User: The target is a bacterial metal-sensitive transcriptional repressor, or possibly one domain of it: MVAARKKIQNDPKIKEDLENRLKRIEGQIRGVSAMVTRDEYCDDILNQISSVQAALNGVSKLLFAHHLRTCVADKIRKNDESIFLELDSTLNKMVR
The starting design is a 72-residue minibinder: SREADRREQRAELRDFRRRLEEILAEPRRQARESPFLGRAAKRQISRQIDDLIDLAVDTVEEAMDRQLRRAA

Predicted complex (target, then binder):
């Protein structure tokens, strides 16, 4: 049984934060592309890619925390075991 | 009573943490046993898993605290 899915619009502050973070990440990716075009050292390009990965991790954690706040606490109080099937799926997406 | 609510909440949070540790046991083992990851990468993945569990438990605790205040 699939748990109901939530849209981000329930919290405008988190939506704005996510949009700002993603806008910065777009700039970082354009920066990486420029480094490749300029034939910069591979180590320097890899370091910048690592920074982009960390920033995307931050976005994932923010979304994960939002999901927990809006859905999971209610289900735990109601002893709804389906939440752990949902968390299994979500957590595996976040850990590679 | 307030004390009983707090005891139940602590038990719920302990069980929640345990279940998350169970869910993440397989990916933690896969990273630990990977022939493709260096030692630093293995430690980083283990740390990321720990951080996710802590984030989840703390976030749920905060949500439960808010619900108790509204129900009071």
């Amino acid at each position: 049984m699939v748990a109901a899915r939530k849209k981000i619009q329930n919290d405008p502050k988190i939506k704005e934060d996510l949009e700002n973070r993603l806008k910065r990440i777009e700039g970082q990716i354009r920066g990486v592309s420029a480094m490749v075009t300029r034939d910069e050292y591979c180590d320097d390009i890899l370091n910048q890619i690592s920074s982009v990965q960390a920033a995307l991790n931050g976005v994932s954690k923010l979304l994960f925390a939002h999901h927990l706040r809006t859905c999971v606490a209610d289900k735990i109080r109601k002893n709804d075991e389906s939440i752990f099937l949902e968390l299994d799926s979500t957590l595996n997406k976040m850990v590679r | 009573s307030r004390e009983a609510d707090r005891r139940e909440q602590r038990a719920e949070l302990r069980d929640f943490r345990r279940r998350l540790e169970e869910i993440l046991a397989e990916p933690r083992r896969q990273a630990r046993e990977s022939p493709f990851l260096g030692r630093a990468a293995k430690r980083q993945i283990s740390r990321q898993i720990d951080d996710l569990i802590d984030l989840a438990v703390d976030t749920v605790e905060e949500a439960m605290d808010r619900q108790l205040r509204r129900a009071a």
Where do they meet?

Expert: The site spans the target's K61 to R96 and is mostly helical, ending in a loop at V95 and R96. Binder helix 1 lies against the target's V72, I76, F84, L87 and L91, among others, while helix 2 runs from the target's V95 past F64 and L68 to R77. All structures and binding effects here are computed predictions, not laboratory measurements.

User: Each candidate mutates the parent, the best binder so far. Does L55->Q compromise recognition of the target?

Expert: Yes, predicted recognition is compromised. L55, on helix 2, rests against the target's K61 and F64, and with glutamine there is no reliable placement of the binder. A polar amide probably suits that surface less than a hydrocarbon does.

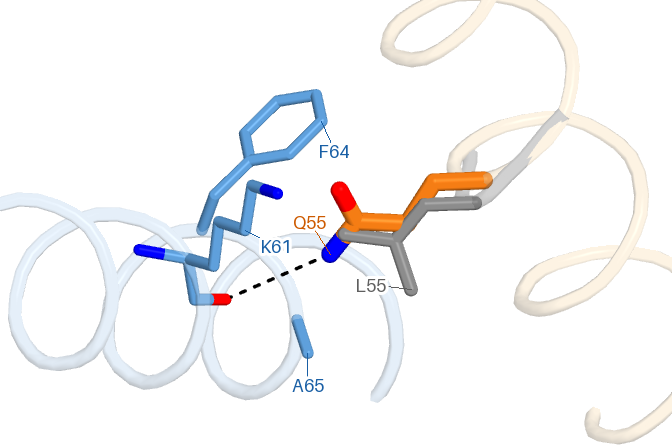
L55->Q beside the target's K61, F64 and A65, with the old side chain gray, the new one orange and target residues blue. Throughout, dashed lines are the polar contacts of just the one model drawn; only those that persist from model to model count as bonds in the text.

User: Is L20->Q with R66->K bad news for binding?

Expert: Yes, very bad news in the prediction. L20 grazes the target's L87 and L91, R66 grazes its R69, and the candidate has no dependable pose. Lysine keeps the charge, so putting glutamine beside two leucines is the likelier culprit, though neither mutation is tested alone.

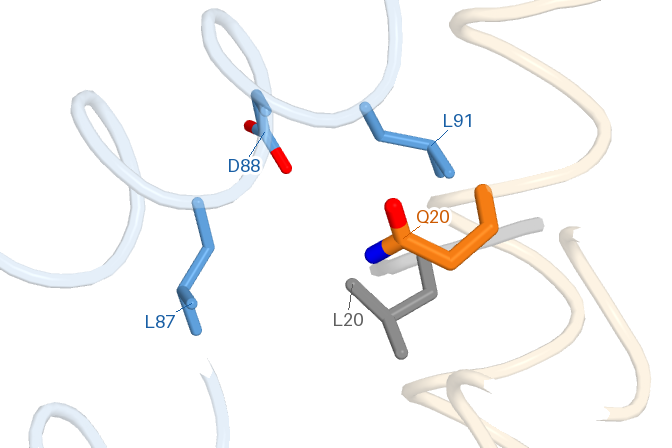
L20->Q near the target's L87, D88 and L91.

User: What does E12->D do to the strength of the complex?

Expert: Nothing notable is predicted. Both acids only brush the target's I76 and R77, so shortening this helix 1 side chain changes little. The binder's Q67 loses its hydrogen bond to the target's D74 at no evident cost.

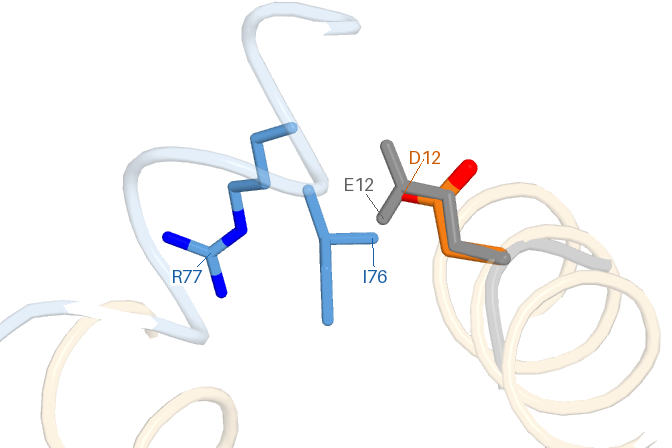
E12->D near the target's I76 and R77.

User: Does I23->T compromise recognition?

Expert: Yes, severely, according to the prediction. I23, on helix 1, leans on the target's D88, near L87 and L91. With the smaller, more polar threonine, the binding mode becomes uncertain, suggesting that this spot needs nonpolar bulk.

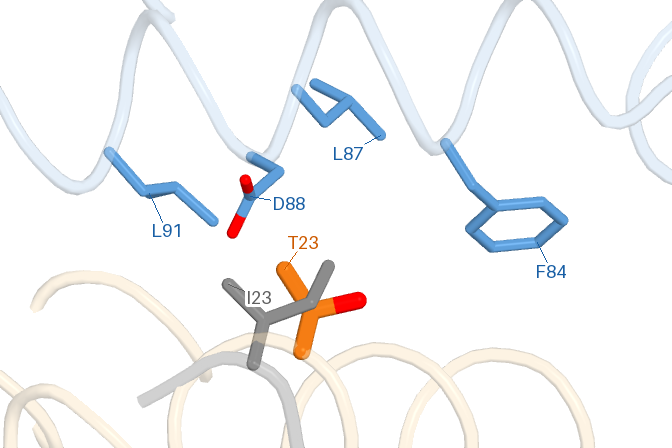
I23->T among the target's F84, L87, D88 and L91.

User: Is R19->E with D51->Q bad news?

Expert: Yes, predicted binding is much worse, with no trustworthy pose. R19 forms a salt bridge with the target's E81 and lies against F84, whereas D51 makes no lasting contact. Placing one acid opposite another plausibly explains the loss, although the two mutations are not separated.

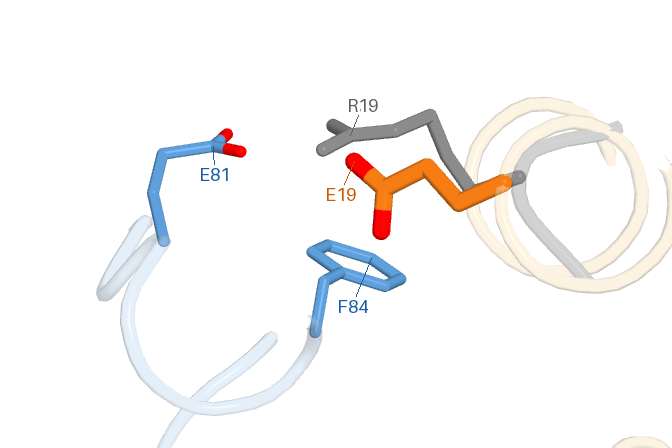
R19->E near the target's E81 and F84, with the candidate laid onto the parent's pose.

User: What do L20->F and L55->Y do to the complex?

Expert: They are predicted to weaken it greatly, leaving no clear arrangement. One ring replaces a leucine that skims the target's L87 and L91, and the other a leucine against its K61 and F64. Crowding at 20 or a poorly accommodated hydroxyl at 55 could be responsible.

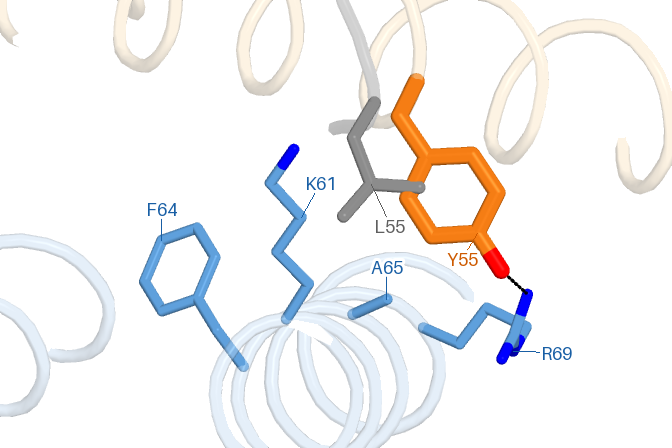
L55->Y beside the target's K61, F64, A65 and R69.

User: Does L24->P with L52->F compromise recognition?

Expert: Yes, predicted recognition suffers. L24 touches the target's L91 and L52 its M94, but the candidate cannot be placed with confidence. Proline lacks a backbone NH and may disrupt helix 1, or phenylalanine may be too bulky on helix 2.

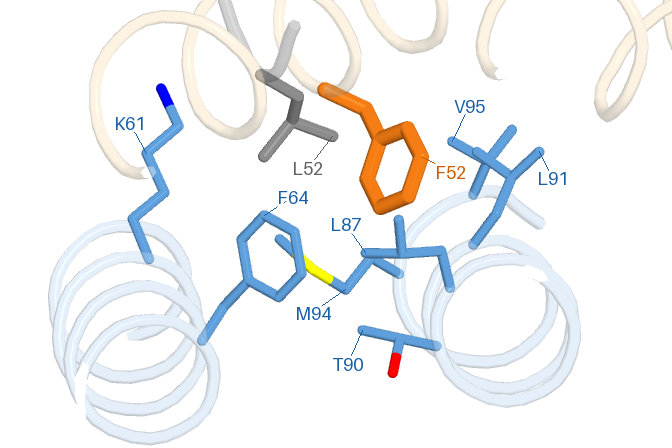
L52->F amid target residues including F64, L91 and M94.

User: Is L52->R with V60->I bad news?

Expert: Yes, the prediction is far worse, and the pose is unresolved. Arginine brings charge where leucine meets the target's M94, while isoleucine adds bulk where valine fits against its L68, A73 and I76. The charge looks more disruptive, but either could contribute.

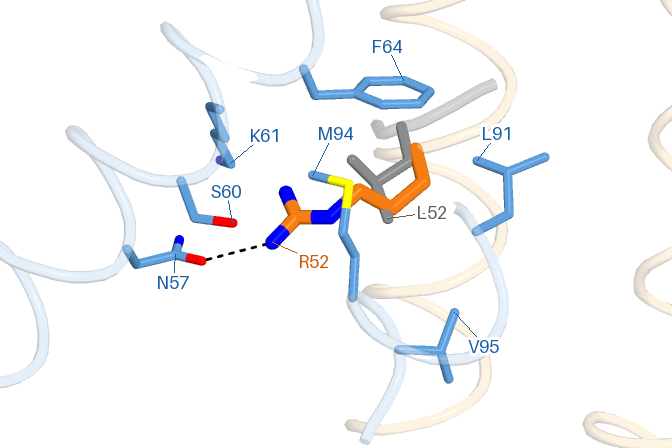
L52->R amid target residues including K61, F64, L91 and M94.

User: What do R19->V and Q67->W do to the complex?

Expert: They weaken it sharply in the prediction, with no convincing pose. Valine cannot reproduce R19's salt bridge to the target's E81, and tryptophan replaces a glutamine that hydrogen bonds to its D74 and R77. Either loss might matter.

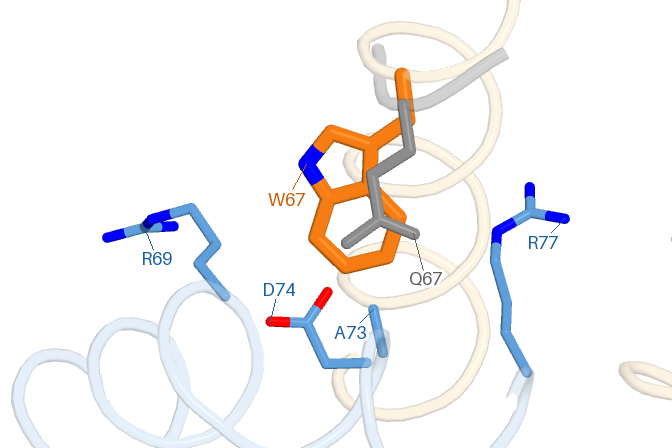
Q67->W near the target's R69, A73, D74 and R77, with the candidate laid onto the parent's pose.

User: Does I45->R compromise recognition?

Expert: No, predicted recognition improves, and this candidate becomes the parent. I45, on helix 2, has no steady partner, but arginine reaches the backbone of the target's V95 and hydrogen bonds to it, probably securing that loop. The binder's L24 and P27 now also touch V95, and its E12 pairs with the target's R77, though its Q67 lets go of D74.

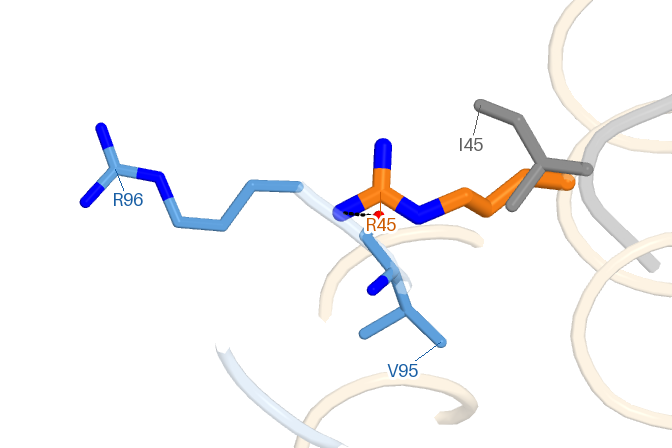
I45->R beside the target's V95 and R96.

User: Is L55->F with A63->E bad news?

Expert: No, it is predicted to be good news, and both are carried forward. In this parent L55 contacts only the target's K61, while phenylalanine also covers F64 and A65. A63 hardly reaches the target's A73, whereas glutamate lies against A73 and the oppositely charged R69. The binder's L52 also gains the target's F64 and L91. Broader packing may outweigh the lost E12 salt bridge, but neither mutation can claim the gain alone.

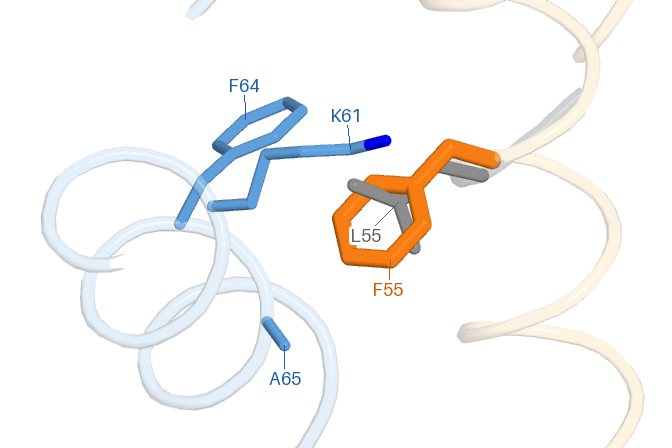
L55->F beside the target's K61, F64 and A65.

User: What do A56->G and Q67->N do to the complex?

Expert: They are predicted to weaken it. Glycine removes the methyl group nestled against the target's F64 and L68, and it also tends to loosen helices. The shorter asparagine loses the hydrogen bonds to the target's D74 and R77. The binder's E12 regains its salt bridge, apparently without compensating.

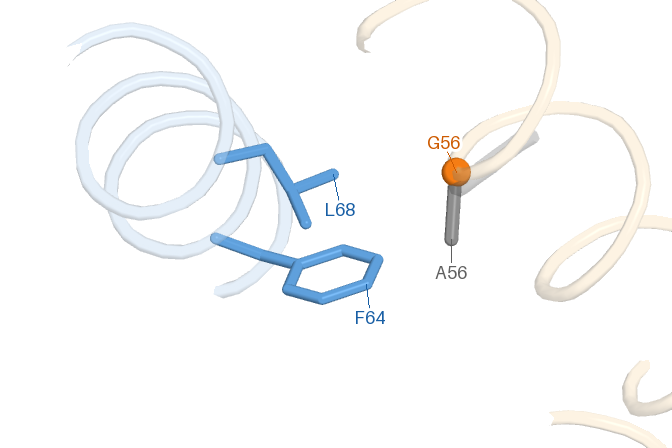
A56->G beside the target's F64 and L68.

User: Does V60->E compromise recognition?

Expert: Yes, predicted recognition deteriorates badly, and no reliable pose emerges. V60 sits against the target's L68, A73 and I76, a nonpolar patch where burying a carboxylate is probably costly.

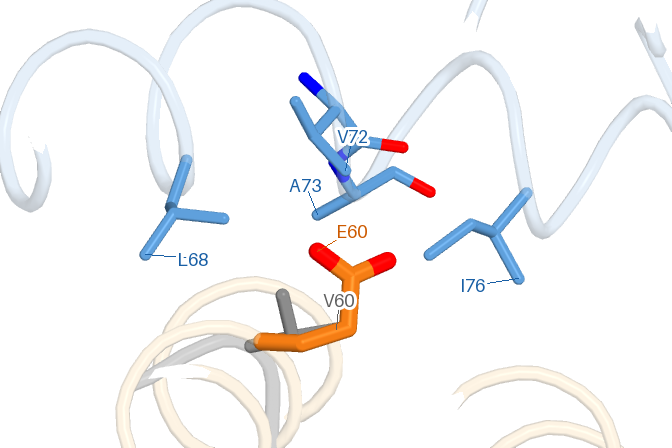
V60->E near the target's L68, V72, A73 and I76, with the candidate laid onto the parent's pose.

User: Is R19->K with L20->I bad news?

Expert: Neither good nor bad in the prediction, so the parent stays. Lysine preserves the salt bridge to the target's E81 and the contact with F84. Isoleucine meets the target's L91 more fully, while the binder's F16 loses touch with L87. Keeping a positive charge at 19 and an aliphatic chain at 20 seems sufficient.

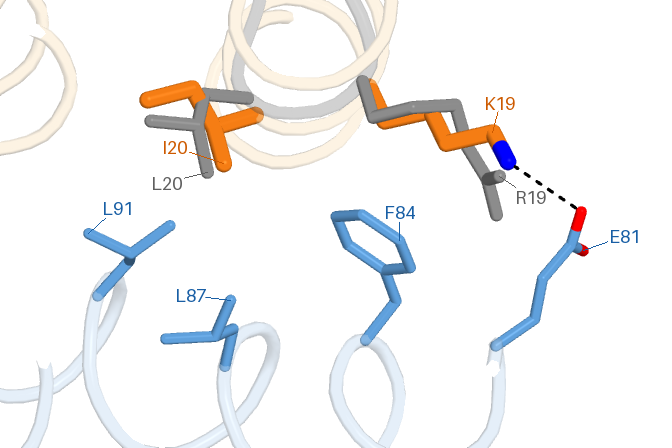
R19->K and L20->I near the target's E81, F84, L87 and L91.

User: What do P27->A and F55->Y do to the complex?

Expert: The modelled complex weakens. P27 rests on the target's V95, which alanine only grazes. Tyrosine keeps the ring's contacts and adds a hydrogen bond to the backbone of the target's K61, so the contacts at 55 do not explain the decline. Reduced packing at 27 might.

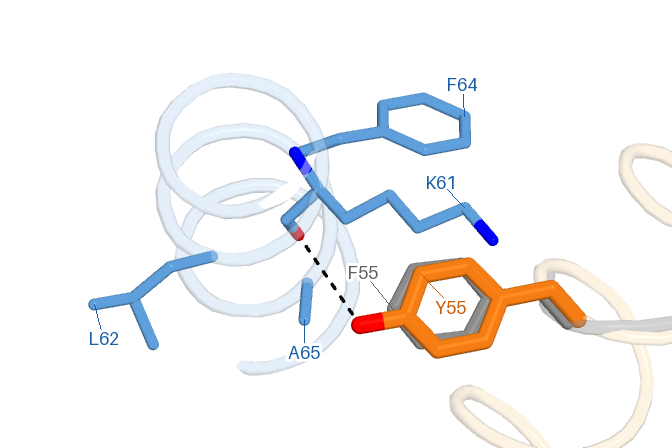
F55->Y beside the target's K61, L62, F64 and A65.

User: Does P27->K with M64->F compromise recognition?

Expert: No, predicted recognition improves, and this becomes the parent. Lysine extends proline's contact with the target's V95 to N92 and hydrogen bonds to the V95 backbone, a bond the binder's R45 gives up. Phenylalanine at binder position 64 retains methionine's contacts with the target's I76 and R77 and adds A73. The binder's E12 salt bridge returns too. Both ends of the site seem better covered, though the individual contributions are unknown.

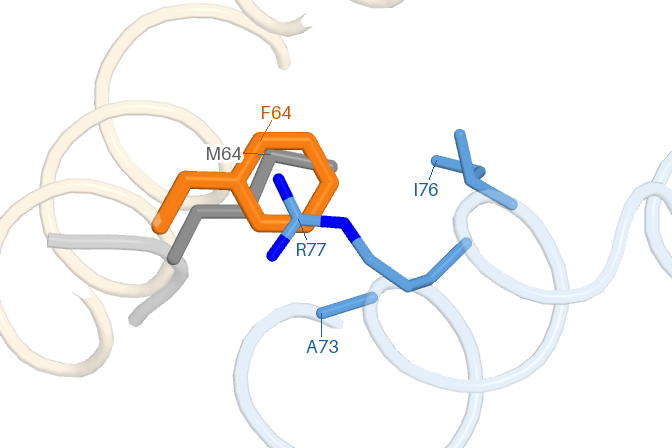
M64->F beside the target's A73, I76 and R77.

User: Is R70->A bad news?

Expert: Neither good nor bad for predicted binding, and the parent keeps R70. Neither side chain at this helix 2 position has a persistent target contact, which probably explains the indifference.

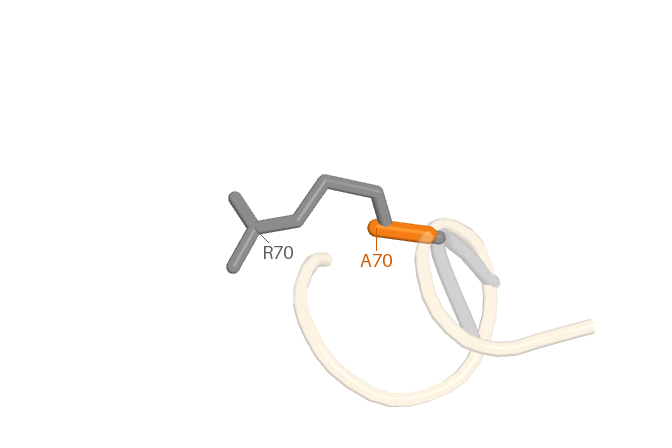
R70->A, with no target residue close enough to be drawn.

User: Which design is best overall?

Expert: The one combining P27->K, I45->R, L55->F, A63->E and M64->F, which is predicted to bind far better than the start: SREADRREQRAELRDFRRRLEEILAEKRRQARESPFLGRAAKRQRSRQIDDLIDFAVDTVEEEFDRQLRRAA

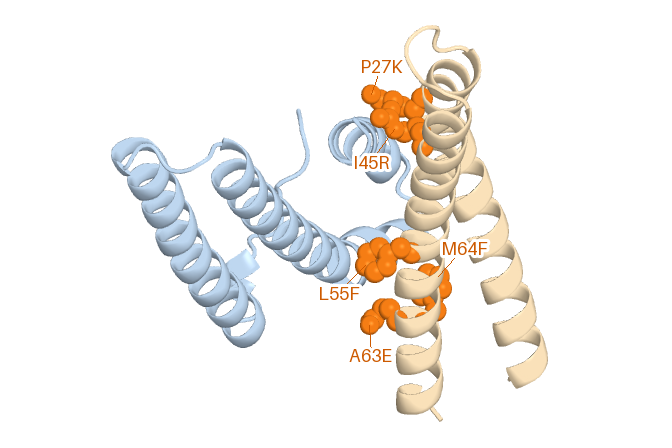
The final complex, with the target pale blue, the binder pale orange and the side chains that differ from the start as orange spheres.

User: What does this target want from a binder?

Expert: The predictions favor a nonpolar core. On helix 1, the binder's F16, I23 and L24 cover the target's surface from V72 and I76 to L91. On helix 2, its L52, F55, A56, T59 and V60 surround the target's F64 and L68, with the binder's F64 continuing the packing to I76 and R77.

Around that core, they favor arginine or lysine at binder position 19, facing the target's E81, and long basic side chains at 27 and 45, which in the final design reach the backbone of the target's V95 and R96. The binder's E63 lies by the target's R69, and its E12 and Q67 engage R77.

They disfavor glutamine at binder position 55, threonine at 23 and glutamate at 60. Less certainly, because these come in pairs, they argue against losing the positive charge at 19, glutamine or phenylalanine at 20, arginine or phenylalanine at 52, tyrosine at 55, proline at 24, alanine at 27, glycine at 56, and tryptophan or asparagine at 67.